The target was a lysozyme inhibitor LprI-like N-terminal domain-containing protein from Vibrio ezurae, possibly represented here by a single domain. Its site was largely helical, mixing hydrophobic side chains with charged and polar ones. The binder was a nanobody, numbered sequentially rather than by an antibody scheme. All structures and changes in binding were computed, and none was checked by experiment.

Target sequence: MGMNDCYAKEYQSWDSELNRAYNALGGSNNEGLKIAQRDWIRFRDSQLNYLKAEFDNRQGTKWILEYDVLRNRLIKEQVERLQIIYHTDN

Starting nanobody: QVQLVETGGGLVQPGGSLRLSCTASGFTIIFYPMTWYRQAPGKQRELVAVIDAIDDDTNYTDSVRGRFTISRDNTKNMVYLQMNSLKPEDTAVYYCNVGYTYSWGQGTQVTVSS

Here is the predicted structure of the unmutated complex.
Amino acid sequence: MGMNDCYAKEYQSWDSELNRAYNALGGSNNEGLKIAQRDWIRFRDSQLNYLKAEFDNRQGTKWILEYDVLRNRLIKEQVERLQIIYHTDN
Amino acid sequence: QVQLVETGGGLVQPGGSLRLSCTASGFTIIFYPMTWYRQAPGKQRELVAVIDAIDDDTNYTDSVRGRFTISRDNTKNMVYLQMNSLKPEDTAVYYCNVGYTYSWGQGTQVTVSS
């Protein structure tokens, strides 16, 4: 089992948790949450796009792994942030 | 794994309409900007339409604005491209994509011909 497969499976798990946490707080019917999530998505994409642009100018697979690590870290942190809010509101 | 599967292409007369579908798996589409691209023979792949994550704000390349509509169904994890008033210059293979991934499907052929 390669490291890329582990990162992809981990990401899919965090993606499912993110969707569940988002919807548990009211999802797109909760306007404040919608704005916060949109802003987080724009932050996530700026970080990943910058790293991708740096890697497109380089050789080797090390940069692909660092991209996967950052991608997992970003989504995990947002899941945890929403879980804090969710416990506080309930 | 991320997969994107395009369907709904076909042969249509000028002025006709088609609706393309993109089935996404391996990720939740509401959290990602989703894009339709097209590629005509011998040309570079070009952006057609984008729908923003969360907000459903849309943008289009000038040649399709007012004729094409991108939309999505988050419960089915699907993205659509409604194409109206089709012209011969719209003939291409159409692809959907999520912007930060390297994954591309086979696309779906749209041919606008008398």

At the outset, Phe31 in the binder's CDR1 lay against the target's Leu18, Asn19, Tyr22, Gln37 and Ile41, with its backbone hydrogen-bonded to Arg44. The binder's Thr28 and Tyr32 hydrogen-bonded to the target's Asp15 and Tyr11, respectively. In CDR2, Ala53 and Ile54 met the target's Ile41, and Asp55 formed a salt bridge with its Arg38. Tyr100 in CDR3 rested on the target's Arg71.

## Variant 1: F31H/Y32D

F31H/Y32D, in CDR1, was predicted to destabilize the complex greatly. No reliable binding arrangement emerged. Histidine made the ring facing the target's Leu18 and Ile41 more polar, while aspartate replaced the tyrosine that had reached its Tyr11 and Arg44. Either change could have been responsible, and the starting sequence remained the working design.

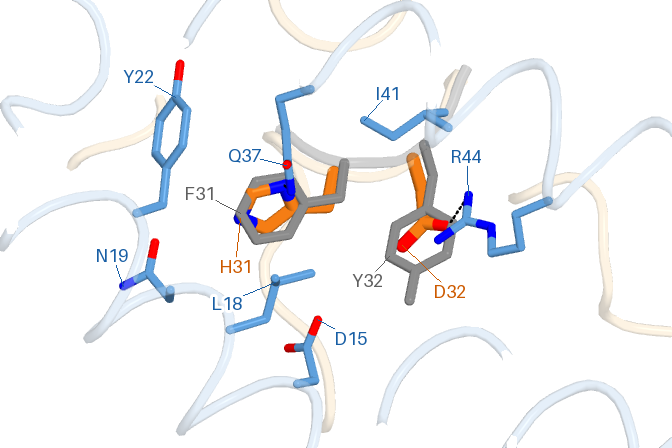
F31H/Y32D, with old side chains in gray, new ones in orange and target residues, including Leu18, Ile41 and Arg44, in blue. These views use one predicted model apiece and draw its polar contacts as dashes; some don't hold up in repeat predictions, and the text doesn't count them.

## Variant 2: F27L/Y100M

Predicted binding improved with F27L/Y100M. Position 27 in CDR1 only grazed the target's Asp15, before and after. In CDR3, Tyr100 had leaned on the target's Arg71, whereas Met100 lay against Asp45 and Asn49. A flexible side chain may have fitted this surface better than a rigid ring, although its effect was not isolated. Both mutations entered the working design.

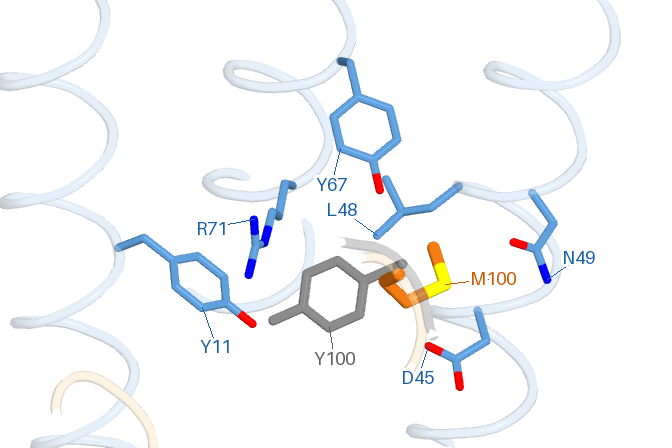
Y100M among the target's Asp45, Leu48, Asn49 and Arg71.

## Variant 3: I54T/Y102H

I54T/Y102H was predicted to be highly damaging, and no dependable pose was found. Ile54 in CDR2 had nestled against the target's Lys34, Gln37, Arg38 and Ile41, and threonine offered less hydrocarbon for that surface. Histidine also shortened the CDR3 side chain that had hydrogen-bonded to the target's Lys52. Neither mutation was kept.

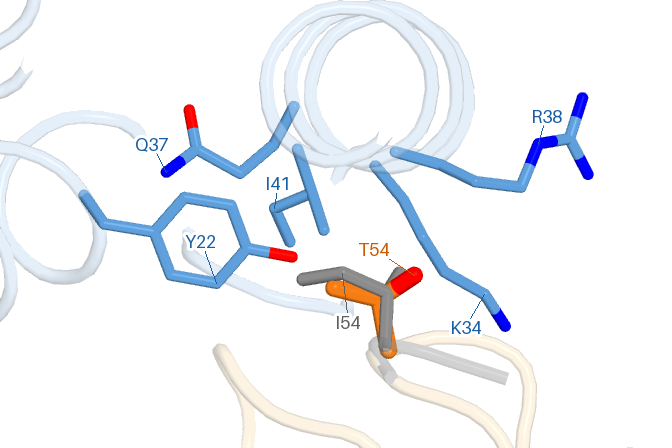
I54T beside the target's Lys34, Gln37, Arg38 and Ile41.

## Variant 4: I30G/F31Q

With I30G/F31Q, the modelled interface deteriorated sharply, leaving the nanobody's placement uncertain. Ile30 had only brushed the target's Tyr22 and Ser28, but glycine could have loosened CDR1. Glutamine put a polar amide where Phe31 had covered hydrophobic surface. The pair was discarded.

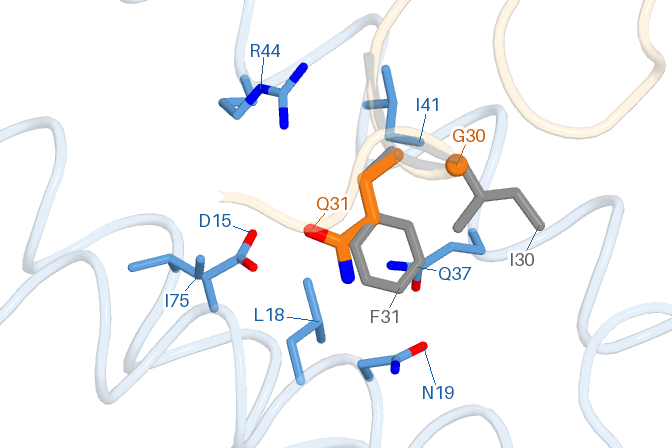
I30G/F31Q laid onto the earlier design's pose, near the target's Leu18, Gln37 and Ile41.

## Variant 5: L27K/T28H

L27K/T28H, also in CDR1, was predicted to be very harmful and gave no credible pose. Leu27 had been peripheral, but Thr28 had bonded to the target's Asp15 through both backbone and side chain while touching Asn19. A bulky histidine may have disturbed that geometry, and any attraction between lysine and Asp15 was apparently insufficient. The working design stood.

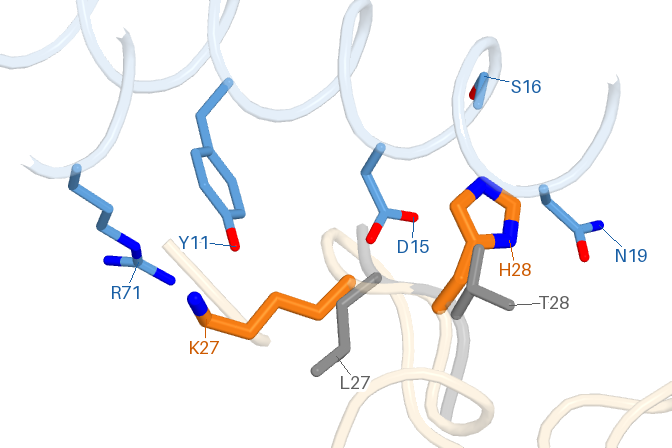
L27K/T28H superimposed on the earlier design's pose, beside the target's Asp15, Ser16 and Asn19.

## Variant 6: I30L/F31Y

Predicted binding was greatly reduced by I30L/F31Y, which could not be placed with confidence. Both changes were chemically modest. Leucine rearranged a branch at the edge of the interface, and tyrosine added a hydroxyl to a closely surrounded ring, where it may have lacked room or a hydrogen-bond partner. Both were dropped.

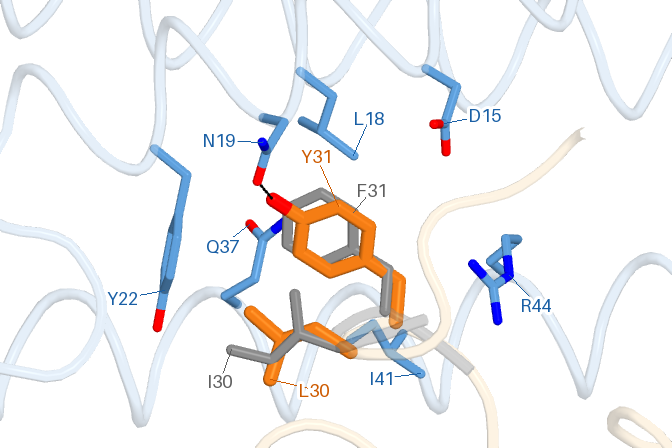
I30L/F31Y near the target's Leu18, Tyr22, Gln37 and Ile41.

## Variant 7: F31L/M100F

F31L/M100F was predicted to destabilize the complex severely. Without a trustworthy pose, the new contacts were unknown. Leucine kept position 31 hydrophobic but lost the flat ring, while phenylalanine restored rigid bulk where Met100 had met the target's Asp45 and Asn49. Shape may have mattered at either position, and the variant was set aside.

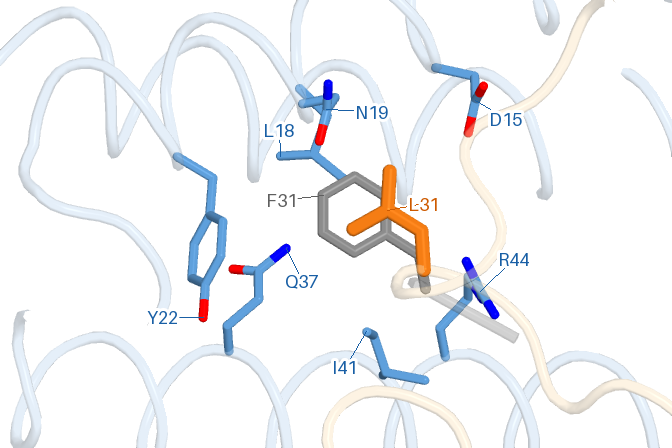
F31L facing the target's Leu18, Tyr22, Gln37 and Ile41.

## Variant 8: I54V/Y102M

I54V/Y102M was predicted to be damaging, though less so than the earlier losses. Val54 still met the target's Lys34 and Arg38 but no longer reached Gln37 or Ile41, suggesting that isoleucine's extra carbon was useful. Met102 lost tyrosine's hydrogen bond and packing with the target's Lys52 and found no lasting replacement. Neither was retained.

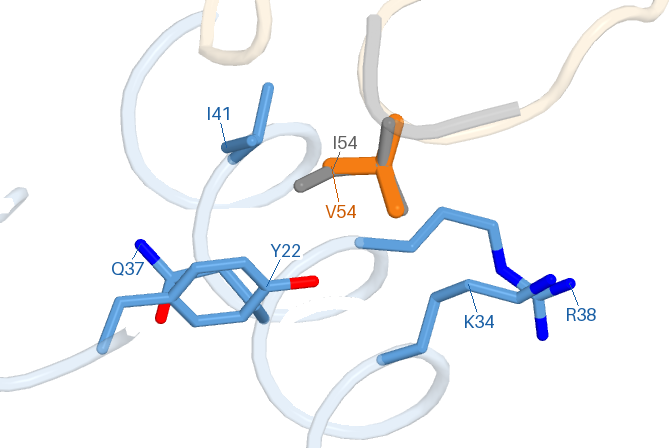
I54V with the target's Lys34, Gln37, Arg38 and Ile41.

## Variant 9: G26H/F31N

The modelled interface deteriorated markedly with G26H/F31N, both in CDR1. His26 pressed against the target's Gln12, which glycine had only skimmed. Asn31 kept the backbone bond to the target's Arg44 and added hydrogen bonds to Asp15, but gave up all the ring's packing.

Elsewhere, the binder's Asp52 gained a salt bridge with the target's Arg42, Tyr32 met Asp15 and Ile54 met Tyr22, while Met100 left Asn49. The new contacts apparently could not replace the buried ring, and the variant was dropped.

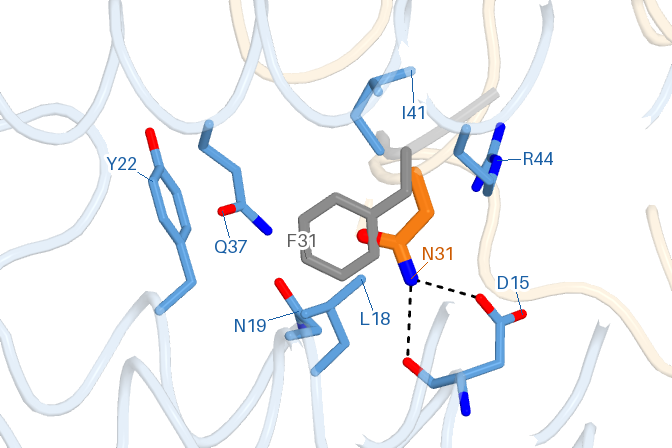
F31N among the target's Asp15, Leu18, Ile41 and Arg44.

## Variant 10: F31L/Y32S

F31L/Y32S was predicted to be strongly harmful. Leu31 held on to the target's Leu18, Asn19, Ile41 and Arg44 but fell short of Tyr22 and Gln37, consistent with an underfilled pocket. Ser32 lost tyrosine's hydrogen bonds to the target's Tyr11 and Asp15 and scarcely reached Arg44. The binder's Asp52 again paired with the target's Arg42, but the working design stayed ahead.

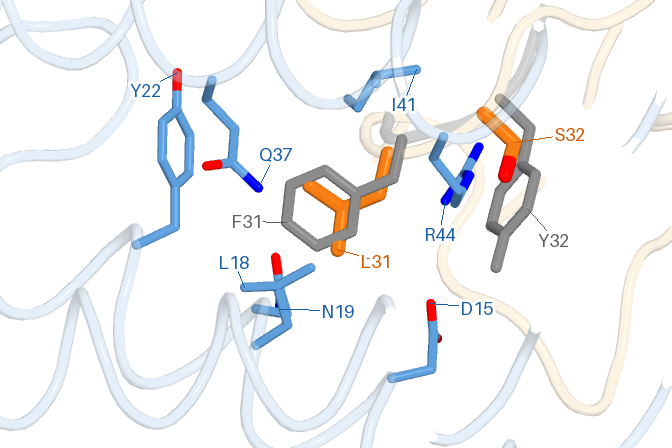
F31L/Y32S near the target's Asp15, Tyr22, Gln37 and Arg44.

## Variant 11: T28N/Y102F

T28N/Y102F was predicted to stabilize the complex. Asn28 preserved threonine's hydrogen bonds to the target's Asp15 and added one to Asn19, as suits an amide that can both donate and accept. Phe102 gave up the hydrogen bond to the target's Lys52 but still lay against it and also met Tyr67. This suggested that the ring mattered more than its hydroxyl. Both mutations joined the working design, their separate contributions unknown.

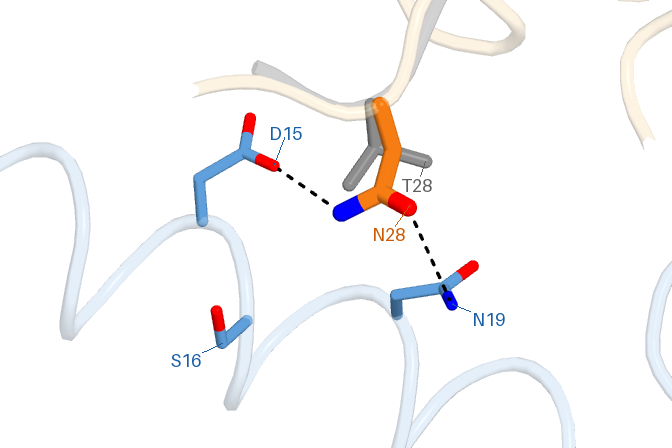
T28N beside the target's Asp15, Ser16 and Asn19.

## Variant 12: L27F/D52I

Predicted binding fell steeply with L27F/D52I. The restored Phe27 remained marginal to the target's Asp15. In CDR2, isoleucine removed Asp52's salt bridge with the target's Arg42 and made no persistent contact. The binder's Asn28 also lost its bond to the target's Asn19, and Ile54 its packing against Arg38, so the disturbance seemed to spread. The pair was not adopted.

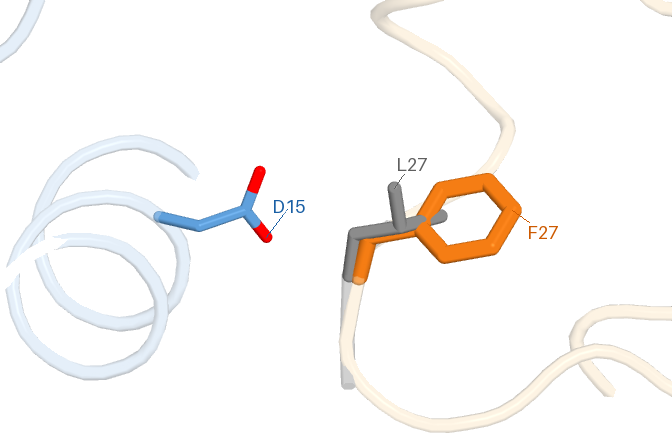
L27F next to the target's Asp15.

## Variant 13: L27V/F31V

L27V/F31V was predicted to be severely damaging and yielded no convincing pose. Position 27 had little target contact to lose, whereas valine at 31 was probably too short to span the surface from the target's Leu18 to Gln37. Neither mutation went forward.

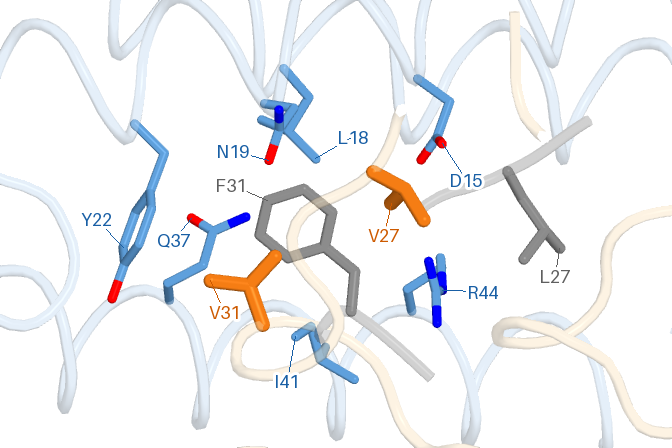
L27V/F31V with the target's Asp15, Leu18, Tyr22 and Ile41.

## Variant 14: F31Y/A53I

For F31Y/A53I, the modelled interface deteriorated drastically and the binding arrangement was unresolved. Phe31 in CDR1 and Ala53 in CDR2 had both touched the target's Ile41, so enlarging them may have crowded that spot. The working design was left as it was.

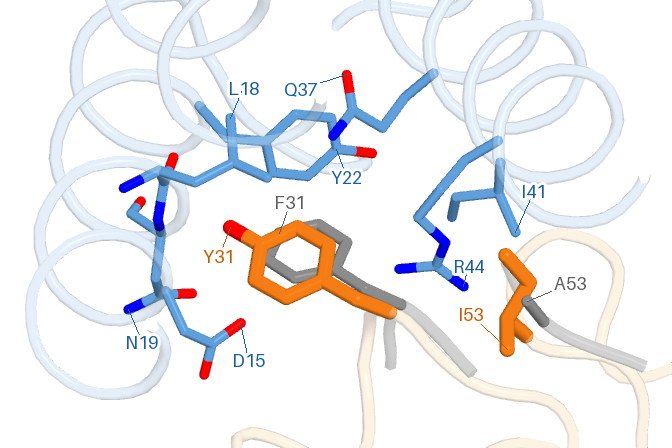
F31Y/A53I around the target's Gln37, Ile41 and Arg44.

## Variant 15: I30L/F31Y

I30L/F31Y, now on a background containing Asn28 and Phe102, was again predicted to be very harmful, with no reliable pose. Ile30 had only lightly contacted the target's Asn19, Tyr22 and Ser28, so the hydroxyl at 31 remained the likelier, though unproven, cause. The pair was again discarded.

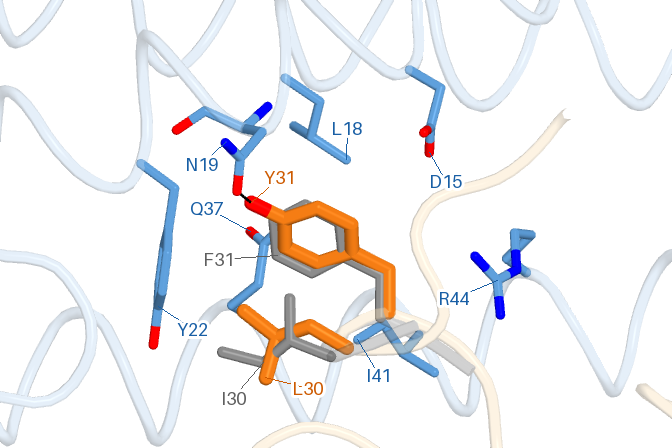
I30L/F31Y beside the target's Asn19, Tyr22 and Ile41.

## Variant 16: F31A/I54T

F31A/I54T was predicted to destabilize the complex heavily, and no clear pose remained. Both original side chains had covered the target's Gln37 and Ile41. Shrinking them together probably stripped away much of the interface's hydrophobic center, and neither change was kept.

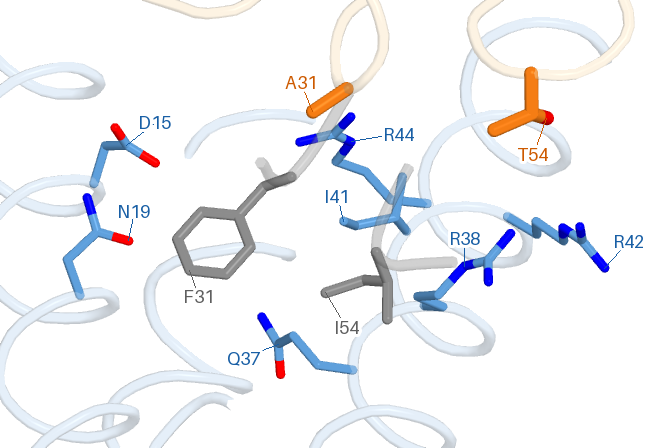
F31A/I54T near the target's Gln37, Arg38 and Ile41.

## Variant 17: Y32M/T101N

Y32M/T101N was predicted to be advantageous. Met32 lost tyrosine's hydrogen bonds to the target's Tyr11 and Asp15 and only brushed Tyr11 and Arg44. In CDR3, where Thr101 had made no lasting contact, Asn101 hydrogen-bonded to the target's Lys52 and lay against Tyr67.

The binder's Val2, Asn28 and Phe102 gained packing with the target's Gln12, Asp15 and Tyr11, respectively, although Asn28 lost its bond to Asn19. The new amide and this resettling may together have outweighed the losses. Both mutations were carried into the working design.

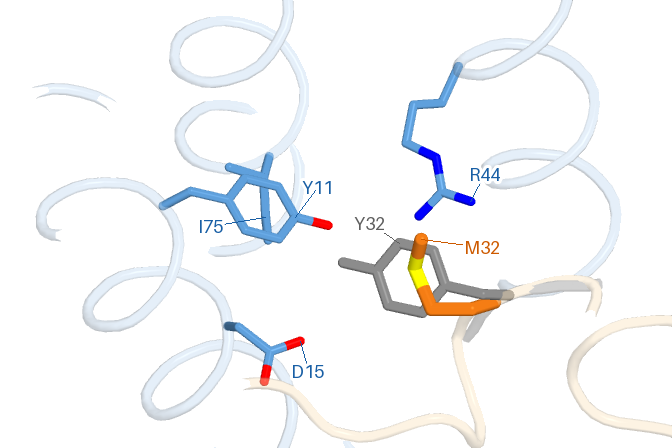
Y32M with the target's Tyr11, Asp15 and Arg44.

## Variant 18: P33A/A53M

Predicted binding was sharply reduced by P33A/A53M. Ala33 lost proline's faint contacts with the target's Ile41, Arg44 and Asp45. Met53 kept contact with Ile41 and also reached the target's Arg42, but the binder's Asn101 lost its bond to Lys52. These contacts did not explain so large a drop, which might have reflected a looser CDR1 or crowding at 53. The pair was not kept.

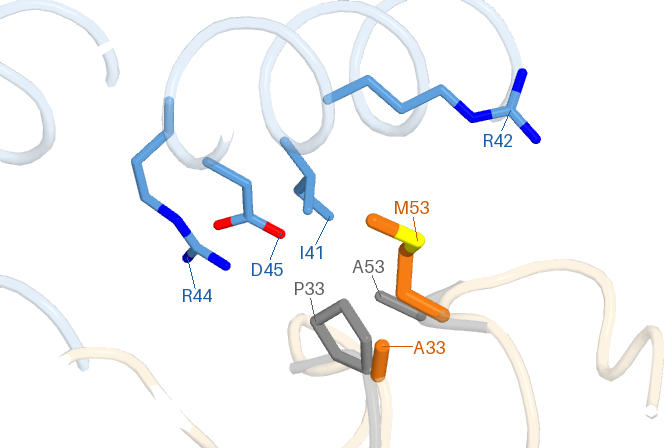
P33A/A53M beside the target's Ile41, Arg42, Arg44 and Asp45.

## The resulting design

The best design was variant 17, carrying F27L/T28N/Y32M/Y100M/T101N/Y102F. Its predicted binding was greatly improved over the start, and its interface was modelled with confidence.

Final nanobody: QVQLVETGGGLVQPGGSLRLSCTASGLNIIFMPMTWYRQAPGKQRELVAVIDAIDDDTNYTDSVRGRFTISRDNTKNMVYLQMNSLKPEDTAVYYCNVGMNFSWGQGTQVTVSS

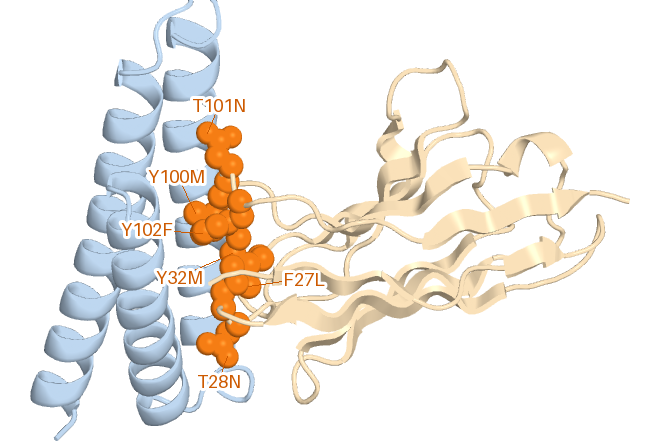
The whole final complex, with the target in pale blue, the binder in pale orange and side chains that differ from the start as orange spheres.

Because mutations came in pairs, the preferences at single positions were inferences. The predictions favored a center built on the binder's Phe31 and Ile54, covering the target's Leu18, Tyr22, Gln37 and Ile41. Beside them, they favored a small Ala53, with Asp55 facing the target's Arg38. At position 28, they favored a compact polar side chain bonded to the target's Asp15.

In CDR3, they favored a flexible Met100, which ended up against the target's Tyr11, Arg44, Leu48 and Arg71. Asn101 supplied a hydrogen bond to the target's Lys52, and the Phe102 ring finally rested on Tyr11 and Arg71. The hydrogen bonds of the binder's Tyr32 appeared dispensable in this setting.

The predictions argued against replacing Phe31, since every variant that did so fared far worse, even with tyrosine or leucine. They also disfavored shortening Ile54, enlarging Ala53, removing the charge of Asp52 and trading central hydrophobic packing for extra polar contacts.